Q: The target is a DsrE family protein from Synergistales: MSADTSGQLLVLWTSTERETVDNMVFLYTMNSKIKGWWEEVTLLIWGSTARLVAEDETIRENIQGFLENGIRVIACRKCAENLGVAEKLESMGIEVFYTGEFLTEWMKSGKALLSV

The starting nanobody, numbered sequentially, is: DVQLVESGGGLVQPGGSLRLSCAASGRTSSHFAVGWFRQAPGKAREFVVAIITENFTLDAVSLEGRFTISRDNAKNTVYLQINSLRPEDTAVYYCASPEPGKGARLDEAENYKYWGQGTLVTVSS

Backbone model:
């Protein structure tokens, strides 16, 4: 088995249920990077999780930890605009854009996707 | 920008304990990683333990939990508690941190950009 196990992972994050966020989504996202399970890890914020990121300080601190440690954090612009939080997310260093084509191409290319 | 200063090394008897400190200065957040490495005479530098937060730590399997890491964000300082010291723990201990935003797996020294000058721990009777 080759270093391909260090490939690319996209975590599509839509659940705001806090035990799942804290004990699965954030746990796996960070450990995937810092333990070398995946070479590139991207967290995609889509849906009501955009508001959670904008409004919850503990969640924001975790996002800053991801950015500081080389995890790419991106967000759906349409959802962020509908919720009135796009500028807040951008101010945190999150890339905000229309992510529909990005997700579609990711899936069609057969790259790893974890939907939570 | 980032400067790391270790302290707390010294001479200890086998079975003893020691607490090392890594004080960080410069551009700081509560979320940048700090790793501890050690280098015994004539050996390669080896990974000991790393921390981002209390919820995200990584330790070397071979150390069997004798090394405990914590951080005090108010003092911008990371602590390494070493218990049940053995002669083979004799080494210079270094703290290190990756470049912000450029993180990778934390158990490899080549992924760290900023290094302290080291603090010597000697375990002998």
């Amino acid at each position: 088995m080759s270093a391909d196990t260090s490939g690319q992972l996209l975590v599509l994050w839509t659940s705001t249920e806090r035990e799942t966020v804290d004990n699965m989504v954030f746990l796996y996202t960070m450990n995937s990077k810092i333990k070398g399970w995946w070479e590139e890890v991207t967290l995609l914020i889509w849906g009501s999780t955009a508001r959670l990121v904008a409004e919850d300080e503990t969640i924001r601190e975790n996002i800053q930890g991801f950015l500081e440690n080389g995890i790419r954090v991106i967000a759906c612009r349409k959802c962020a605009e509908n919720l009135g939080v796009a500028e807040k997310l951008e101010s945190m260093g999150i890339e905000v854009f229309y992510t529909g084509e990005f997700l579609t191409e990711w899936m069609k290319s057969g790259k790893a996707l974890l939907s939570v | 920008d980032v400067q790391l200063v270790e302290s707390g090394g010294g001479l200890v008897q086998p079975g003893g304990s020691l607490r090392l400190s890594c004080a960080a200065s410069g551009r700081t957040s509560s979320h940048f990683a700090v790793g501890w490495f050690r280098q015994a005479p004539g050996k390669a530098r080896e990974f000991v333990v790393a921390i981002i937060t209390e919820n995200f730590t990584l330790d070397a399997v071979s150390l069997e939990g004798r090394f405990t890491i914590s951080r005090d964000n108010a003092k911008n300082t990371v602590y390494l508690q070493i218990n049940s010291l053995r002669p083979e723990d004799t080494a210079v201990y270094y703290c290190a941190s990756p470049e912000p935003g450029k993180g990778a797996r934390l158990d490899e020294a080549e992924n760290y950009k900023y290094w302290g000058q080291g603090t010597l721990v000697t375990v002998s009777s």

A: All structures and binding changes here are computed predictions, not measurements.

Q: The first candidate is G103D, in the binder's CDR3. Gly103 hydrogen-bonds through its backbone to the target's Lys33. What happens?

A: It is expected to be a much weaker binder. No reliable bound arrangement emerges, so the cause is uncertain, though the loop may need glycine's small size or flexibility.

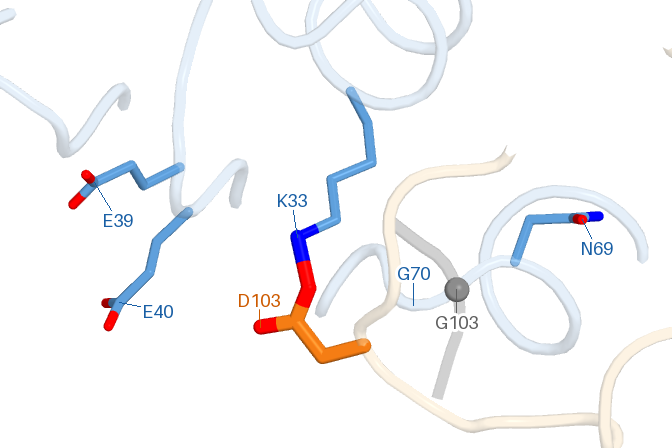
G103D near the target's Lys33, Asn69 and Gly70, with the old side chain gray, the new one orange and target residues blue. Throughout, dashed lines are the polar contacts of just the one model drawn; a bond that most other predictions lack is treated as absent in the text.

Q: What about F56V+G103R? Phe56, in CDR2, rests against the target's Leu27 and Met30, and Gly103 bonds to Lys33.

A: A much weaker binder is expected. The nanobody shifts: Val56 meets Phe26 and Met30, and Arg103 forms a salt bridge with Glu61, while the binder's His31 loses its hydrogen bonds to Glu61 and Asn69. The new contacts apparently don't compensate, though neither mutation can be blamed alone.

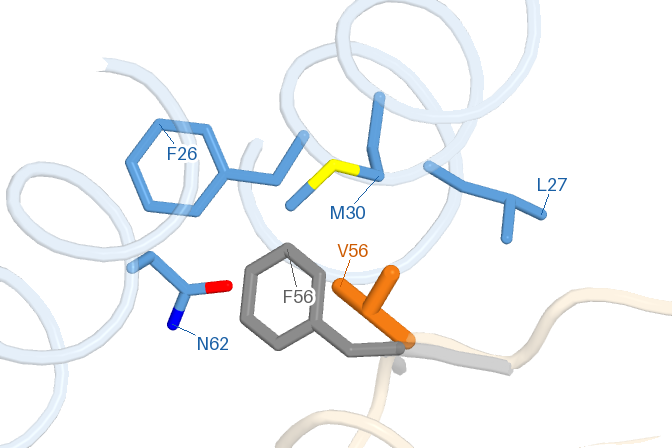
F56V by the target's Phe26, Leu27 and Met30, with the old binder laid onto the new pose.

Q: And F56I+R105S? Phe56 covers Leu27 and Met30, while Arg105, in CDR3, lies against the target's Gly36.

A: This is expected to be a weaker binder. Ile56 keeps Met30 but not Leu27, and Ser105 only grazes the target. Both side chains are smaller, so lost surface contact is a plausible cause.

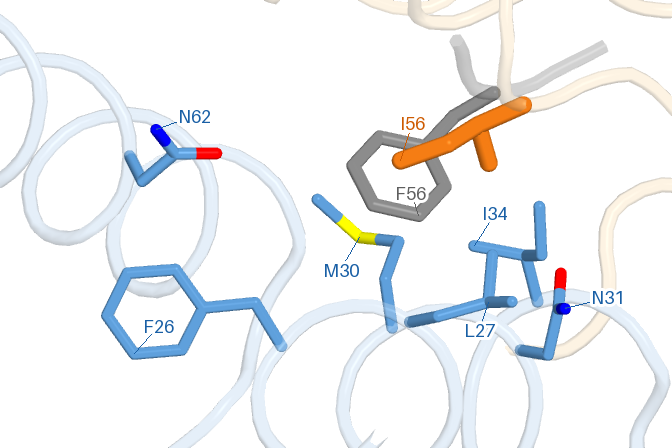
F56I beside the target's Leu27 and Met30.

Q: Next is I52L+P100D. Ile52, in CDR2, touches the target's Met30, Ile34 and Asn69; Pro100, in CDR3, skims Glu68.

A: The pair is expected to give a much weaker binder. Leu52 misses Ile34, and Asp100 puts a negative charge near Glu68. Either poorer fit or repulsion could be responsible.

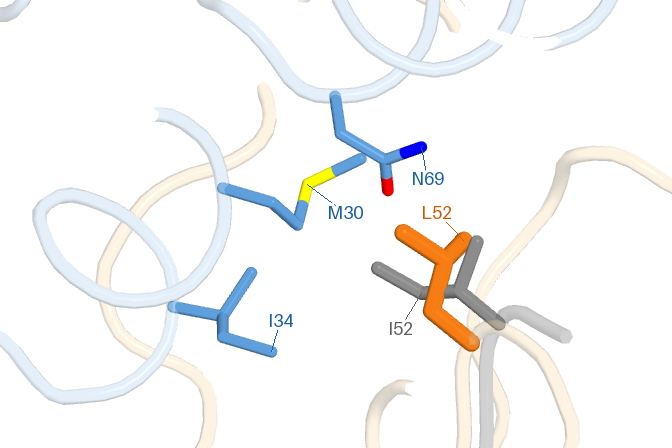
I52L among the target's Met30, Ile34 and Asn69.

Q: How does H31Y+A104P fare? His31, in CDR1, contacts the target's Glu61 and Gly65 and hydrogen-bonds to Glu61 and Asn69. Ala104, in CDR3, brushes Lys33 and Ile34.

A: Expect a much weaker binder. Tyr31 spreads onto Gln64 and Glu68 but drops the Glu61 bond, and Pro104 makes no lasting contact. The binder's Leu106 also loses its backbone bond to Ile34, perhaps because proline distorts the loop.

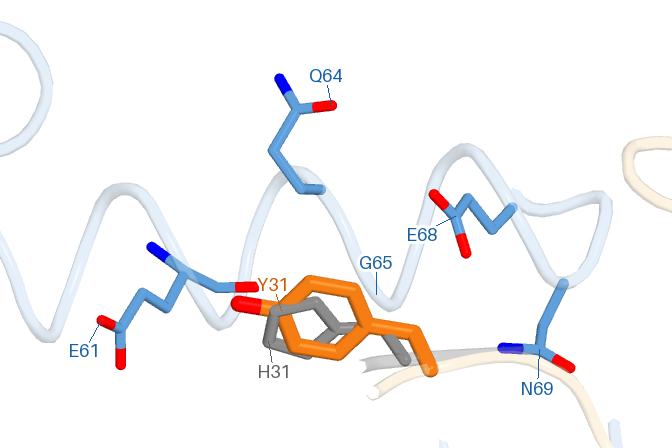
H31Y along the target's Glu61, Gln64, Gly65 and Glu68.

Q: What does R105Y do to the position beside the target's Gly36?

A: It is expected to make a much weaker binder. The prediction settles on no dependable complex, so a poor fit for the rigid ring is only a guess.

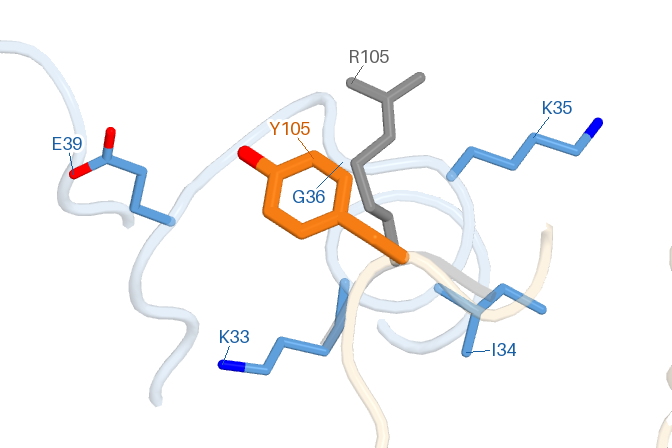
R105Y near the target's Lys35, Gly36 and Glu39.

Q: And P100S, replacing the proline that skims Glu68?

A: This candidate is expected to be a stronger binder and becomes the best design so far. Ser100 hydrogen-bonds to the target's Glu68. A small, neutral hydroxyl probably suits that carboxylate, and proline has no donor to offer.

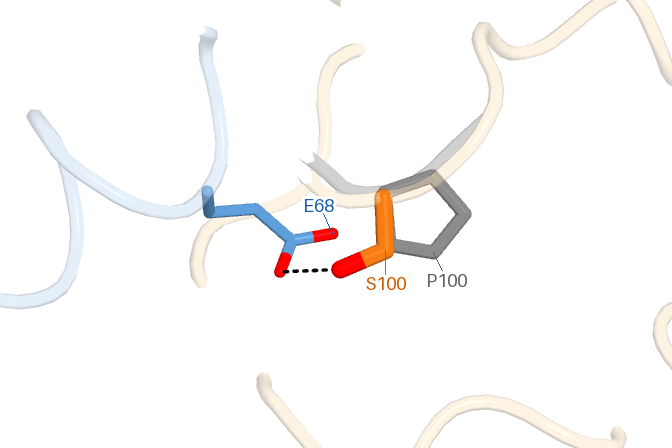
P100S beside the target's Glu68.

Q: With Ser100 in place, what about R105I, where arginine meets Gly36?

A: A much weaker binder is expected. Ile105 still touches Gly36, so the contacts don't explain the drop.

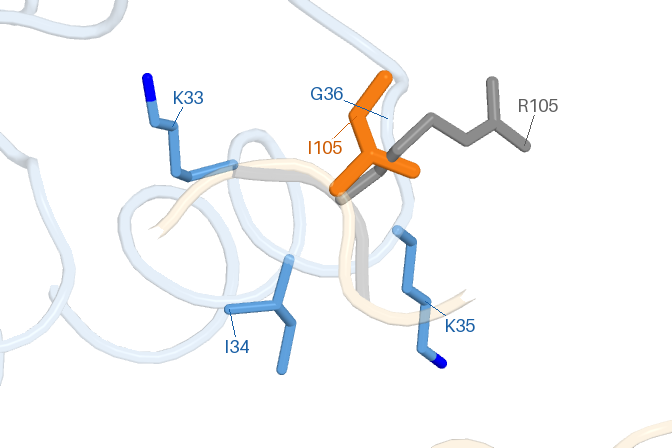
R105I by the target's Lys35 and Gly36.

Q: Then S100R+G101P? Both binder residues hydrogen-bond to the target's Glu68, Gly101 backbone to backbone.

A: Together they are expected to yield a much weaker binder. Arg100 makes a salt bridge to Glu68, but the binder's Arg27 loses its own. Pro101, lacking an amide hydrogen, no longer makes the backbone bond, which may be part of the cost.

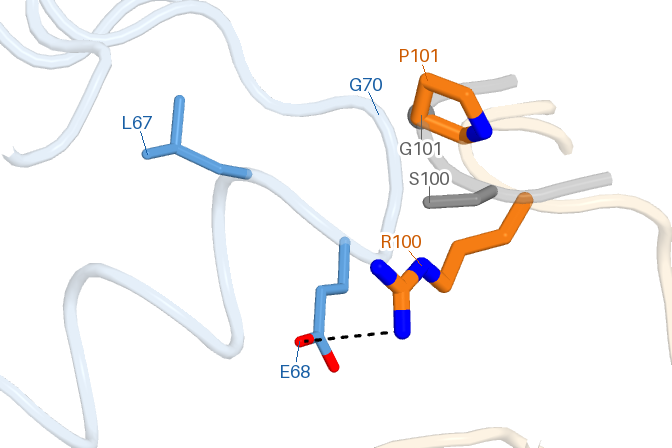
S100R+G101P near the target's Leu67, Glu68 and Gly70.

Q: What of F32I? Phe32, in CDR1, leans on the target's Glu68.

A: The result is expected to be a stronger binder, and it is now the best design so far. Ile32 touches Glu68 and Asn69. The binder's Ser29 gains a hydrogen bond to Glu68 and its Ala33 one to Asn69, while Arg27's salt bridge and His31's bond to Glu61 disappear. The compact, branched side chain may let CDR1 settle more favorably.

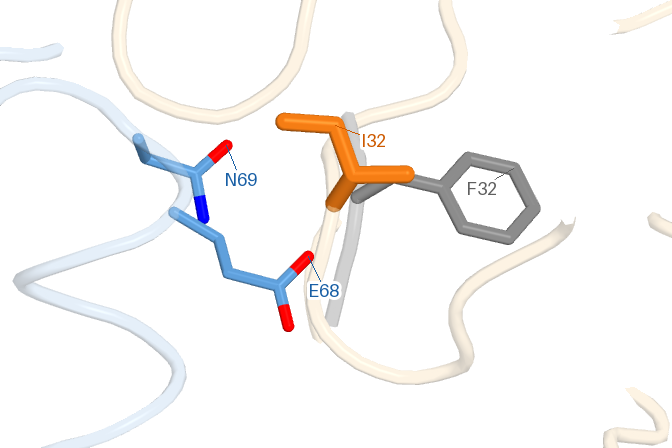
F32I against the target's Glu68 and Asn69.

Q: On that design, how about L58V+A104G? Leu58, in CDR2, contacts the target's Lys35, and Ala104 lightly touches Lys33, Ile34 and Asn69.

A: It is expected to be a stronger binder, so both mutations join the best design so far. Val58 reaches Ile34 as well as Lys35, while Gly104 stays peripheral and the binder's His31 and Ile32 ease off Glu68. Extra hydrophobic contact or a freer loop could help; the two aren't separated.

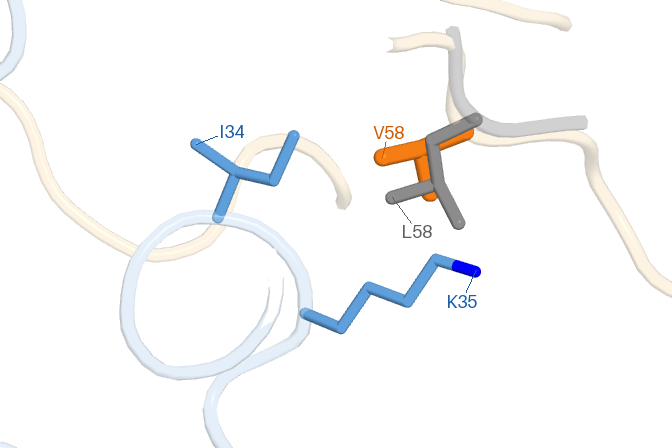
L58V beside the target's Ile34 and Lys35.

Q: What follows from G103Q? Gly103 now only brushes the target's Lys33, Asn69 and Gly70.

A: A weaker binder is expected. Gln103 adds no firm contact. Since acidic, basic and neutral replacements all appear in poorer candidates, glycine probably matters for the loop's shape.

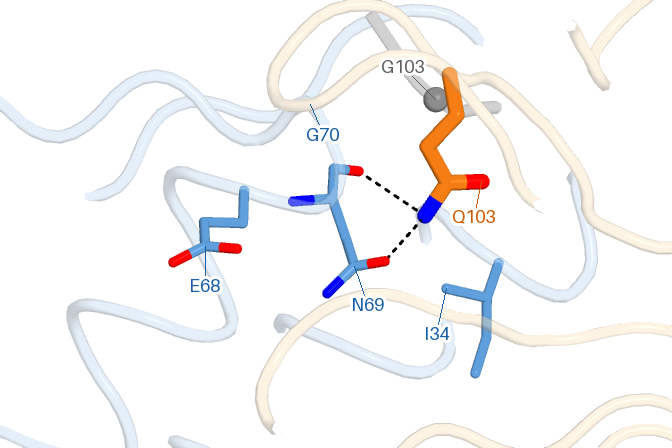
G103Q near the target's Asn69 and Gly70.

Q: And I52N+G101H? Ile52 sits against Met30, Ile34 and Asn69, and Gly101 bonds to Glu68's backbone.

A: This combination is expected to be a much weaker binder. His101 keeps that bond and adds one to the target's Leu67. Asn52 hydrogen-bonds to Asn69 but leaves Met30 and Ile34, and CDR1 loses bonds from Ser29 and His31. A polar residue facing that hydrophobic patch is a likely, though not isolated, cause.

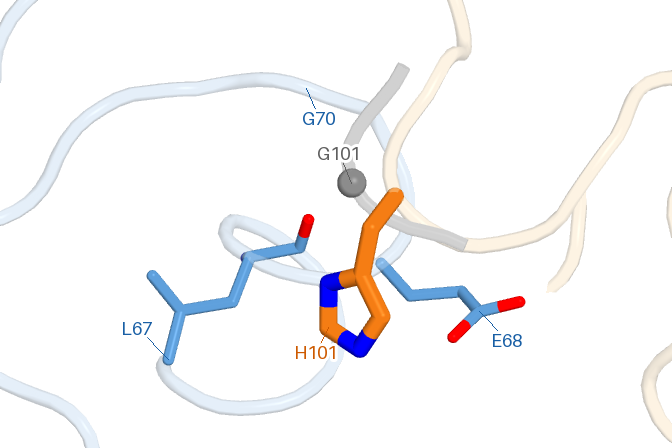
G101H by the target's Leu67, Glu68 and Gly70.

Q: How does I32H compare? Ile32 now has only light contact with Glu68 and Asn69.

A: Expect a weaker binder. His32 just grazes Glu68, and the binder's Ala33 loses its bond to Asn69, although His31 regains its bond to Glu61. Like phenylalanine, this ring may hinder Ala33's approach.

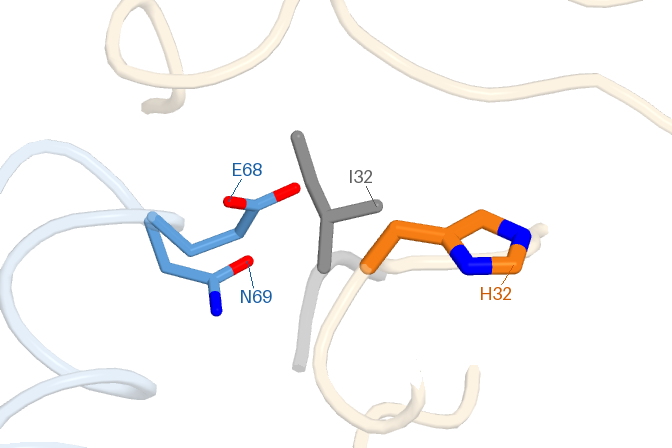
I32H near the target's Glu68 and Asn69.

Q: And I32M, at the same lightly touching position?

A: It too is expected to be a weaker binder. Met32 makes fuller contact with Glu68 and Asn69, so contacts don't account for this. Isoleucine's branching may support the loop better.

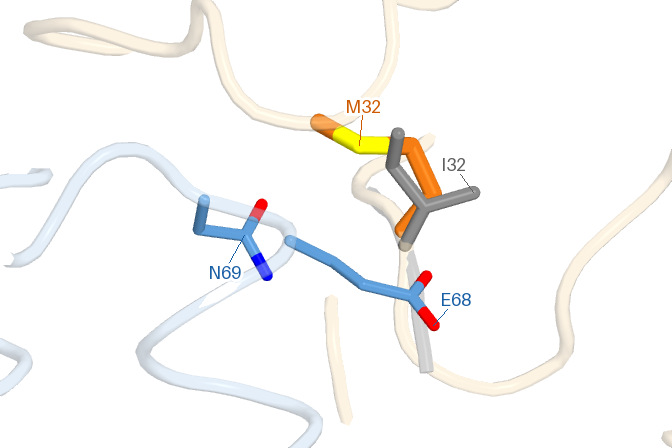
I32M against the target's Glu68 and Asn69.

Q: What about G104P+R105K? Gly104 skims Lys33, Ile34 and Asn69, and Arg105 adjoins Gly36.

A: These are expected to produce a much weaker binder. Pro104 remains marginal, and Lys105 touches both Lys35 and Gly36, so no obvious lost contact explains it. Proline may strain the loop, or lysine may be a poor substitute despite keeping the charge.

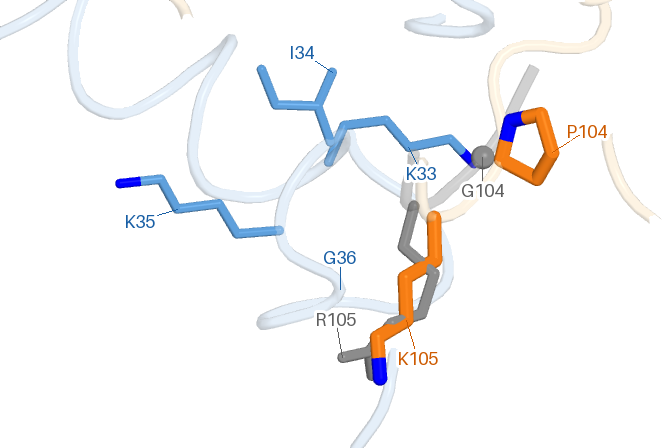
G104P+R105K along the target's Lys33, Ile34, Lys35 and Gly36.

Q: And G101R, at the glycine bonded to Glu68's backbone?

A: It is expected to be about as strong a binder, and Gly101 stays. Arg101 preserves the backbone bond and lies against the target's Leu67. The position seems to accept a large side chain without profiting from it.

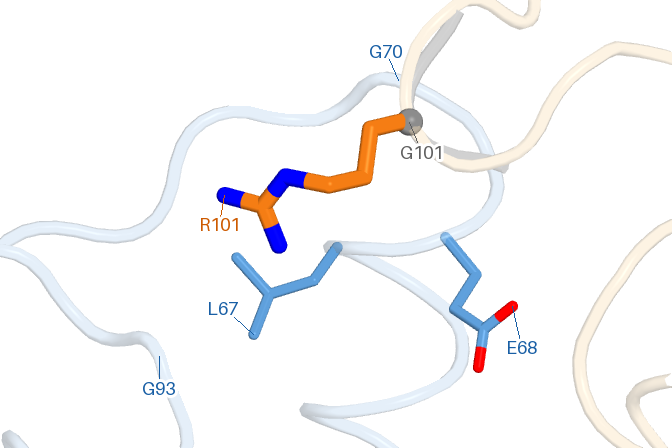
G101R near the target's Leu67, Glu68 and Gly70.

Q: Which design comes out best overall?

A: The one carrying F32I+L58V+P100S+A104G, expected to be a much stronger binder than the start, with a confidently predicted interface: DVQLVESGGGLVQPGGSLRLSCAASGRTSSHIAVGWFRQAPGKAREFVVAIITENFTVDAVSLEGRFTISRDNAKNTVYLQINSLRPEDTAVYYCASPESGKGGRLDEAENYKYWGQGTLVTVSS

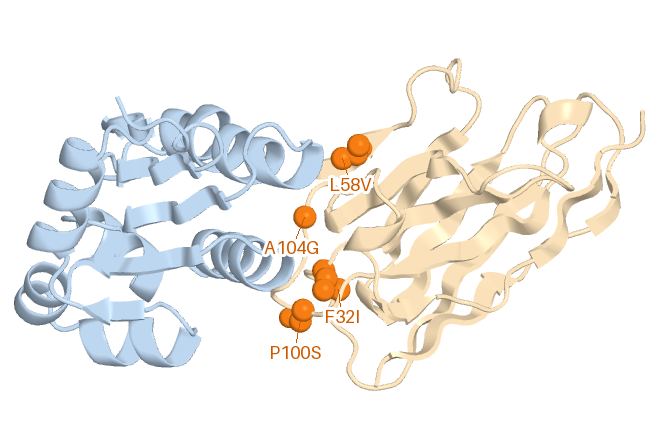
The final complex, with the target pale blue, the binder pale orange and side chains that differ from the start as orange spheres.

Q: What does this target want from a binder?

A: The predictions favor hydrophobic cover for the target's Phe26, Leu27, Met30 and Ile34, supplied by the binder's aromatic Phe56 and aliphatic Ile52, Val58 and Leu106. They also favor hydrogen bonds, many through the backbone: Ser29 and Gly101 to the target's Glu68, His31 and Ala33 to Asn69, and Leu106 to Ile34.

Around these, they prefer branched isoleucine at binder position 32, glycine at 103, a small residue at 104 and arginine at 105. Serine is favored at 100, although its bond to Glu68 is not evident in the final complex.

They disfavor replacing Gly103 or Arg105 and, on evidence from paired mutations only, proline at 101 or 104, an acid at 100, a polar residue at 52 and a smaller one at 56. Added contacts or salt bridges alone do not ensure stronger predicted binding.